Engineer: A loop proline, flanked by an aspartate and an arginine, marks the site on our target, a NUDIX hydrolase from Bacteroidota.

The target sequence is: MATQNIKLTVDAVIFGYHSGQGISVLLVERKYEPFAKRWAIPGGFVKDTEPLEEAASRELQEETGIKVKDLEQVYAFGEPNRDPRQRTVSVAYFGLVRADDHPLKAATDAKQAKWFDINDLPELAFDHHAILDKALKKLKASDLL

The starting minibinder is: SLEEAEREKARSVEQYQRFLARRRRNAAAQGVKDASDLPEDLSPEDRAEMEKLAAEWSKVVRREFRERRRQEREQQQ

This is the structural model for those sequences.
Amino acid sequence: MATQNIKLTVDAVIFGYHSGQGISVLLVERKYEPFAKRWAIPGGFVKDTEPLEEAASRELQEETGIKVKDLEQVYAFGEPNRDPRQRTVSVAYFGLVRADDHPLKAATDAKQAKWFDINDLPELAFDHHAILDKALKKLKASDLL
Amino acid sequence: SLEEAEREKARSVEQYQRFLARRRRNAAAQGVKDASDLPEDLSPEDRAEMEKLAAEWSKVVRREFRERRRQEREQQQ
Repeated sequence: MATQNIKLTVDAVIFGYHSGQGISVLLVERKYEPFAKRWAIPGGFVKDTEPLEEAASRELQEETGIKVKDLEQVYAFGEPNRDPRQRTVSVAYFGLVRADDHPLKAATDAKQAKWFDINDLPELAFDHHAILDKALKKLKASDLL
Repeated sequence: SLEEAEREKARSVEQYQRFLARRRRNAAAQGVKDASDLPEDLSPEDRAEMEKLAAEWSKVVRREFRERRRQEREQQQ
């Protein structure tokens, strides 16, 4: 008998600006395969006992040191082949901060977080370029800018 | 074409799944119930294969995305 075995994750797309400059996005360097040493949007598995918004904030803080409340949901990404290891659905969130107000955390020696100009992005893991594209469209349509 | 990129992606996923299935079978033959896929728990041979598979999958994912965006632009013209 087939049963559903879907893993749920969250991703937090954090845009940042510096006075008089364009928009950047916060990315983290992956530690483990697949895509070790490639850049990705901060995120991770949702725990059994937490709502999605808390999972997004928790993963963001754990991986980057940035505390952002009031993240806004972007979209659920559920293409069957988006993760080669297992059936994974991600609920993406976004936020906007002043980058100068949020020093990046070197919380673990295994991860590096960095701001990237949205017009000069590195190669991203998984389908994260699609996630970022939708988050950016949502940001541009919002009142936050 | 987008169809070619999608087929390549499906093949890459299938190759990765076969690698994981082989690992699980080998672990079961040794009596291990919950084999880890973390890089530090992989043999050097398995780590090298995983890196190769990840690199191939990454290339195909990027190609699929570029083909999808190109096709969308052509439909808007």

How do they meet?

Analyst: That proline is the target's Pro84. The binder's first helix lies against its loop, while the second spans the target's Pro34, Phe35 and Phe126 and reaches the helix bearing His129. All structures and effects here are computed, and none has been confirmed by experiment.

Engineer: Taking that binder as the baseline, what about glutamine in place of Lys9, tyrosine in place of Ala54 and glutamate in place of Trp57?

Analyst: A predicted loss, with no reliable pose. Trp57 lay against the target's Phe35, Pro84 and Phe126, nonpolar surfaces that glutamate probably suits poorly, though the mutations aren't separated.

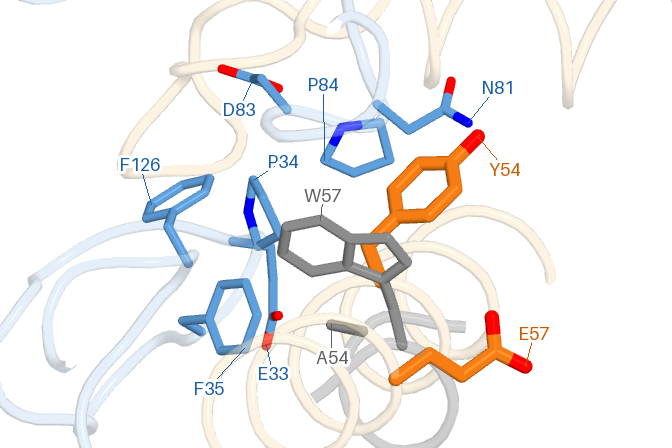
Glutamate 57 and tyrosine 54 overlaid on the baseline near target Phe35 and Pro84, with old side chains gray, new ones orange and target residues blue. The close-ups each come from a single predicted structure, whose polar contacts are dashed; the text follows the consensus of the predictions, so the two can differ.

Engineer: And valine in place of Phe65?

Analyst: That is predicted to strengthen binding and becomes the baseline. This second-helix position keeps target His129 but releases Ala130, while binder Glu6 gains a hydrogen bond to target Asn81. The local contacts don't explain the gain.

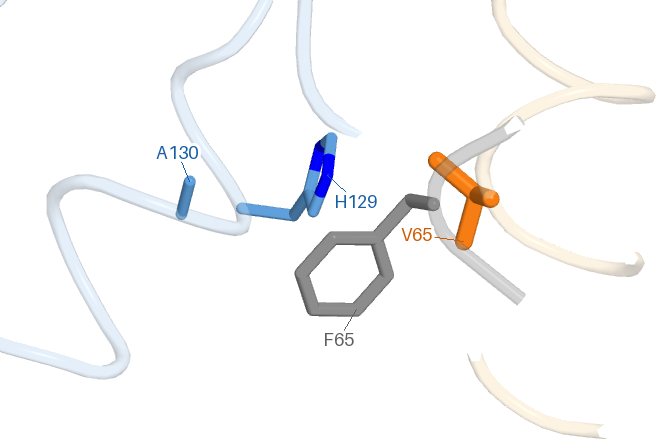
Valine in place of Phe65, beside target His129 and Ala130.

Engineer: What about tyrosine in place of Gln17 with histidine in place of Val65?

Analyst: A large predicted loss, leaving the placement uncertain. Gln17, on the first helix, hydrogen-bonded to the backbone of target Pro84, which a bulky ring may be unable to do.

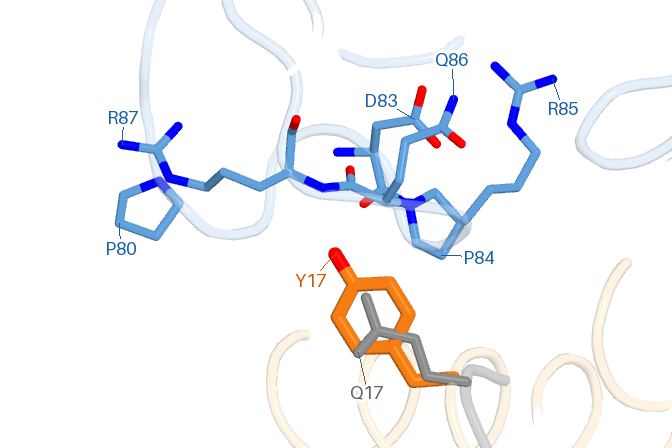
Tyrosine 17 overlaid on the baseline near target Pro84 and Arg85.

Engineer: And histidine in place of Val65 alone?

Analyst: The calculation disfavors it, though less severely. Valine touched target His129, whereas this mutant has no dependable pose. The comparison suggests that tyrosine carried its own cost.

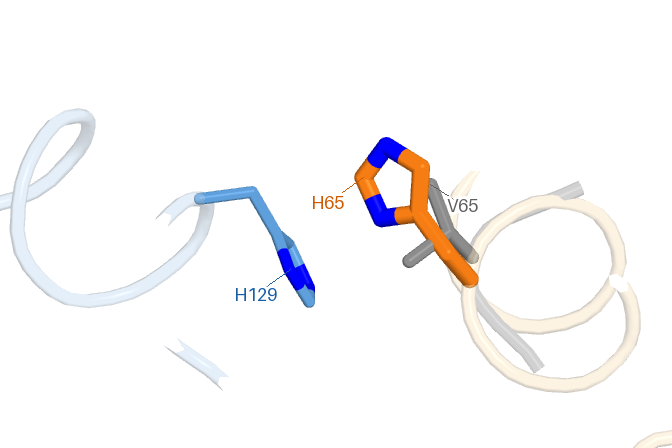
Histidine 65 overlaid on the baseline beside target His129.

Engineer: How about alanine in place of Val13, leucine in place of Ala54 and phenylalanine in place of Val65?

Analyst: A large predicted gain, and all three carry forward. Leucine trades target Glu33 for Phe35 while keeping Pro34, plausibly a better hydrophobic match. Alanine keeps target Asn81 but leaves Pro84, and the restored phenylalanine covers target His129, Ala130 and Asp133. Binder Arg47 also gains a salt bridge to target Glu33, and binder Trp57 a hydrogen bond to the backbone of target Asn81. No single mutation can take the credit.

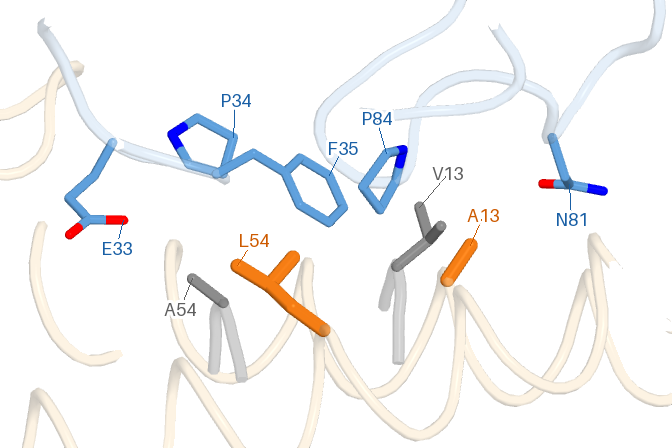
Leucine 54 and alanine 13 with target Pro34, Phe35 and Asn81.

Engineer: Glutamine in place of Lys9 and tyrosine in place of Met50?

Analyst: The pair is predicted to be very damaging. Lys9 rested on target Asn81 and Met50 on target Glu33, but without a credible mutant pose the cause stays unclear.

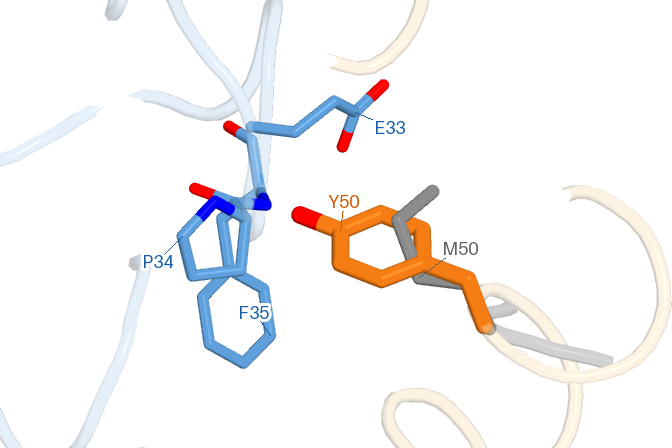
Tyrosine 50 overlaid on the baseline near target Glu33 and Pro34.

Engineer: What follows from methionine in place of Ala13 and glutamine in place of Glu72?

Analyst: A large predicted loss. Methionine reaches beyond target Asn81 to Pro84 and Gln86, but neutral glutamine gives up the salt bridge to target Lys137, and binder Arg47 loses its bridge too. Extra contact need not mean better fit.

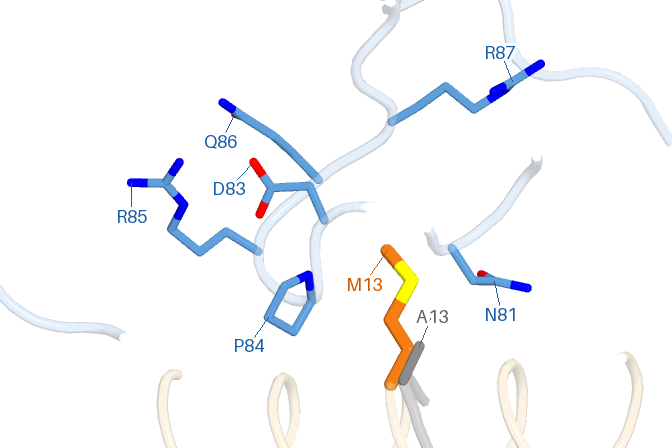
Methionine in place of Ala13, near target Asn81, Pro84 and Gln86.

Engineer: Proline in place of Leu54?

Analyst: It is predicted to weaken binding sharply. Leucine covered target Pro34 and Phe35, and the mutant can't be placed reliably. Lacking a backbone amide hydrogen, proline probably disrupts the second helix.

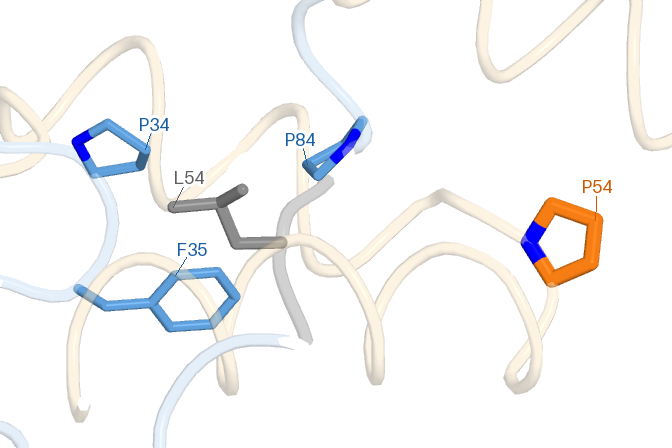
Proline 54 overlaid on the baseline near target Pro34 and Phe35.

Engineer: And methionine in place of Arg47 with tyrosine in place of Met50?

Analyst: Strongly disfavored by the calculation, with no trustworthy pose. Both original residues met target Glu33, and methionine cannot replace arginine's salt bridge, though tyrosine may share the blame.

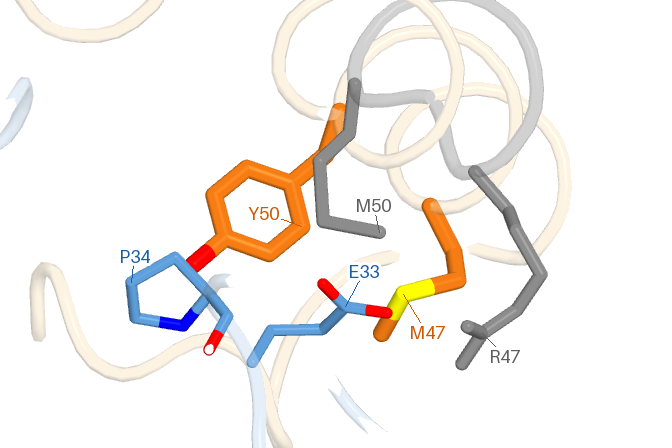
Tyrosine 50 and methionine 47 with target Glu33 and Pro34.

Engineer: Consider threonine in place of Ala10, tryptophan in place of Val61 and leucine in place of Phe65.

Analyst: That mutant is a predicted loss. Threonine, like alanine, only grazes target Asn81, and leucine keeps phenylalanine's partners. Tryptophan extends beyond target Asp127 to Glu79, Asn81 and Arg82, polar surroundings that may suit it poorly. Meanwhile, binder Tyr16 loses target Arg85.

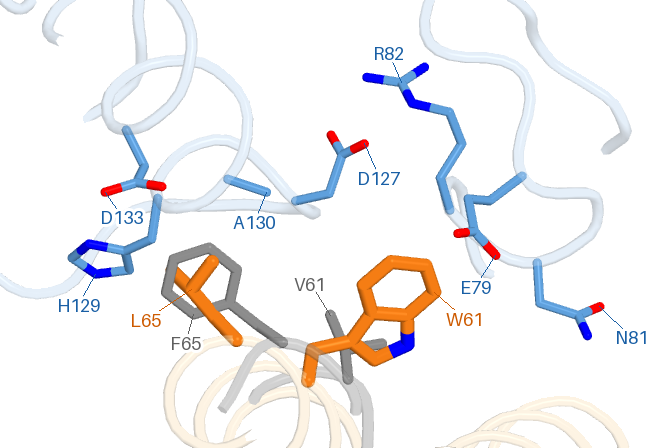
Tryptophan 61 and leucine 65 with target Arg82, Asp127 and His129.

Engineer: Serine in place of Leu54?

Analyst: The predicted loss is large. Serine still touches target Phe35 and hydrogen-bonds to its backbone, but leaves Pro34, and binder Arg47's salt bridge disappears. A hydrogen bond apparently cannot repay the lost nonpolar coverage.

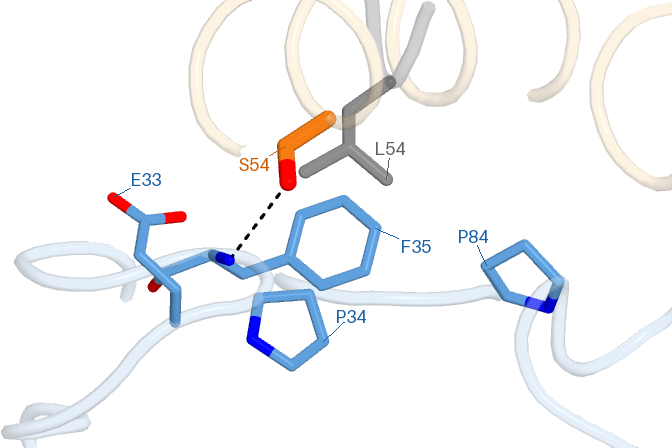
Serine in place of Leu54, beside target Pro34 and Phe35.

Engineer: What about isoleucine in place of Tyr16, leucine in place of Met50 and leucine in place of Phe65?

Analyst: Together they are predicted to weaken binding. Both leucines keep the old partners, but isoleucine holds only target Pro84, where tyrosine also reached Arg85. The binder shifts, and its Trp57 loses the hydrogen bond to target Asn81.

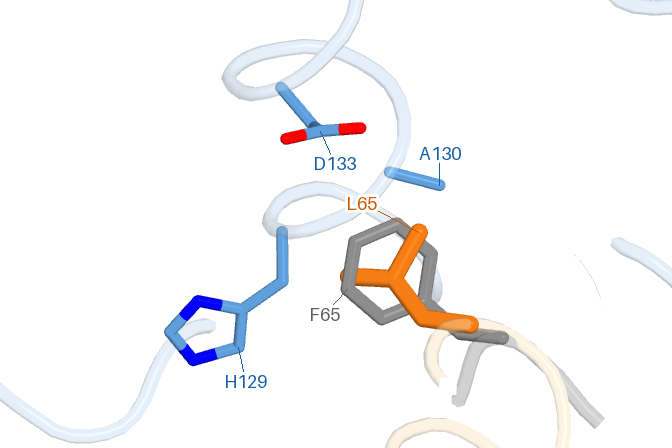
Leucine in place of Phe65, with target His129, Ala130 and Asp133.

Engineer: Glutamate in place of Lys9, valine in place of Tyr16 and asparagine in place of Glu40?

Analyst: The calculation heavily disfavors them and yields no convincing pose. Lys9 touched target Asn81, Tyr16 covered target Pro84 and Arg85, and Glu40, in the binder's loop, met target Tyr32. Any of the three could matter.

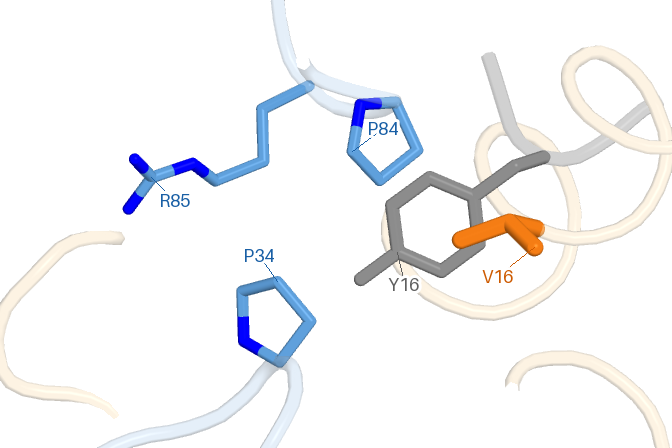
Valine in place of Tyr16, near target Pro84 and Arg85.

Engineer: Suppose we have glutamate in place of each of Leu20, Arg62 and Arg69.

Analyst: That is predicted to be highly damaging. Position 20 loses target Arg85, position 62 stays marginal, and position 69 exchanges a salt bridge with target Asp133 for a like-charge encounter. Repulsion plausibly contributes.

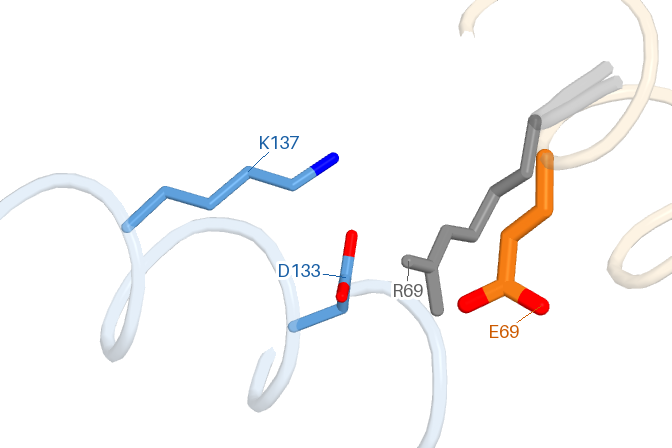
Glutamate in place of Arg69, with target Asp133 and Lys137.

Engineer: Glutamate in place of Ala10, tyrosine in place of Met50 and methionine in place of Trp57?

Analyst: A large predicted loss, with the pose unresolved. Methionine lacks tryptophan's broad ring and its hydrogen-bond donor for target Asn81. Still, every mutant carrying tyrosine at 50 has fared badly, so the cause is ambiguous.

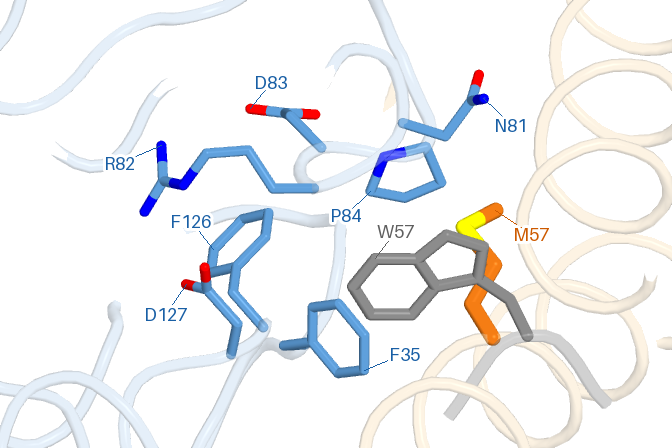
Methionine 57 overlaid on the baseline among target Phe35, Pro84 and Phe126.

Engineer: Isoleucine in place of Leu54?

Analyst: It is predicted to be tolerated, with essentially no change, so the baseline keeps leucine. Isoleucine also covers target Pro34 and Phe35, suggesting that hydrophobic bulk matters more here than branching.

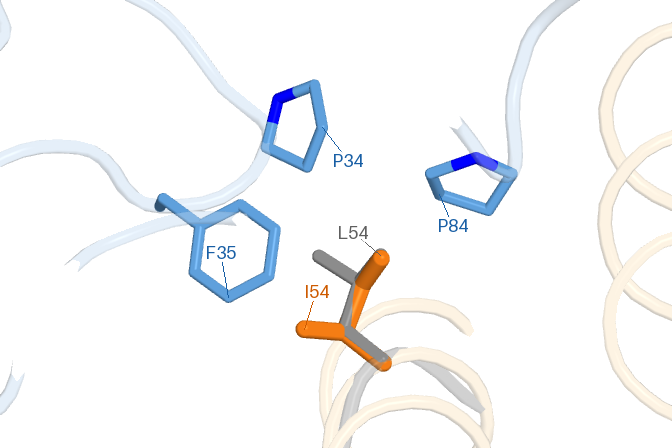
Isoleucine in place of Leu54, beside target Pro34 and Phe35.

Engineer: Aspartate in place of Val61 and glutamine in place of Arg69?

Analyst: The pair is predicted to be advantageous and joins the baseline. Aspartate stays against target Asp127 and adds a hydrogen bond to His129. Glutamine gives up the salt bridge to target Asp133 but removes a positive charge near Lys137, while binder Glu72 loses its bridge to that lysine. The new bond or the relieved repulsion may outweigh those losses.

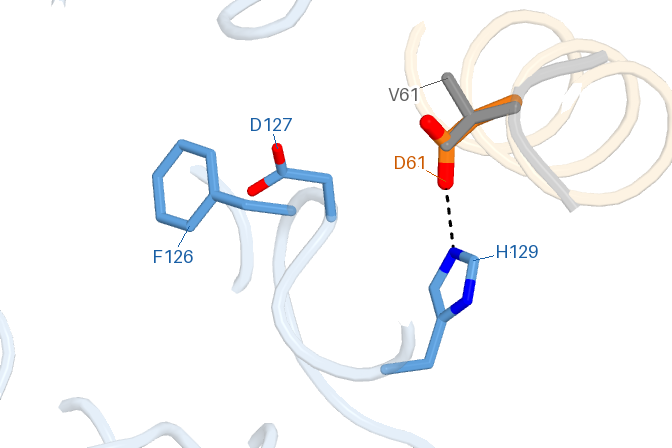
Aspartate in place of Val61, with target Asp127 and His129.

Engineer: Arginine in place of Glu6 and alanine in place of Arg7?

Analyst: They are predicted to weaken binding greatly, and no firm pose emerges. Glu6 sat near the like-charged target Glu79 and Arg7 had no lasting target partner, so the contacts don't explain it.

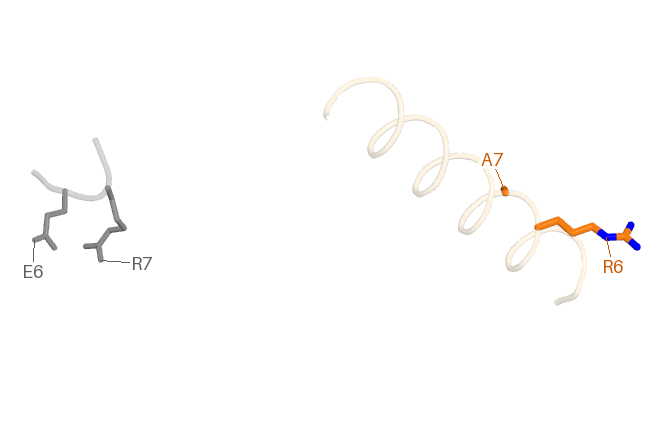
Arginine 6 and alanine 7 overlaid on the baseline, with no target residue close enough to draw.

Engineer: Which design comes out best?

Analyst: The one with alanine in place of Val13, leucine in place of Ala54, aspartate in place of Val61 and glutamine in place of Arg69. It is a large predicted gain over the start, with a confidently modelled interface.

Its sequence is: SLEEAEREKARSAEQYQRFLARRRRNAAAQGVKDASDLPEDLSPEDRAEMEKLLAEWSKVDRREFRERQRQEREQQQ

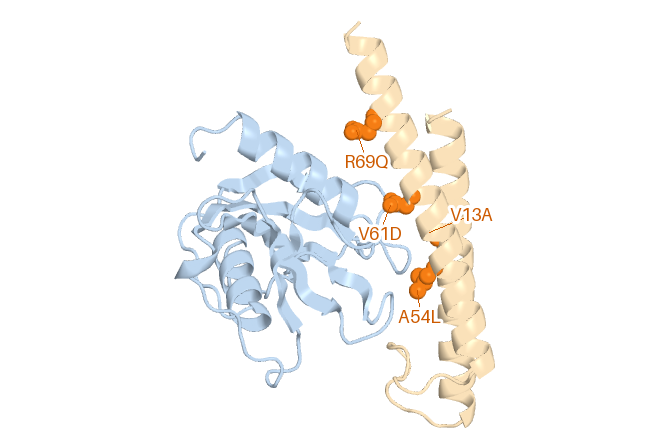
The final complex, with the target pale blue, the binder pale orange and side chains changed from the start as orange spheres.

Engineer: So what does this target want from a binder?

Analyst: Most clearly, the predictions favor leucine or isoleucine at 54, against target Pro34 and Phe35. Combined mutations also suggest keeping binder Trp57 among target Phe35, Pro84 and Phe126, binder Tyr16 and Gln17 at target Pro84 and Arg85, and binder Arg47 and Met50 at target Glu33. The favored combination has a small residue at 13, a hydrogen-bond acceptor at 61, a nonpolar one at 65 and neutral glutamine at 69. The predictions argue against proline or serine at 54 and histidine at 65, and, less directly, against tyrosine at 17 or 50 and a negative charge facing target Asp133.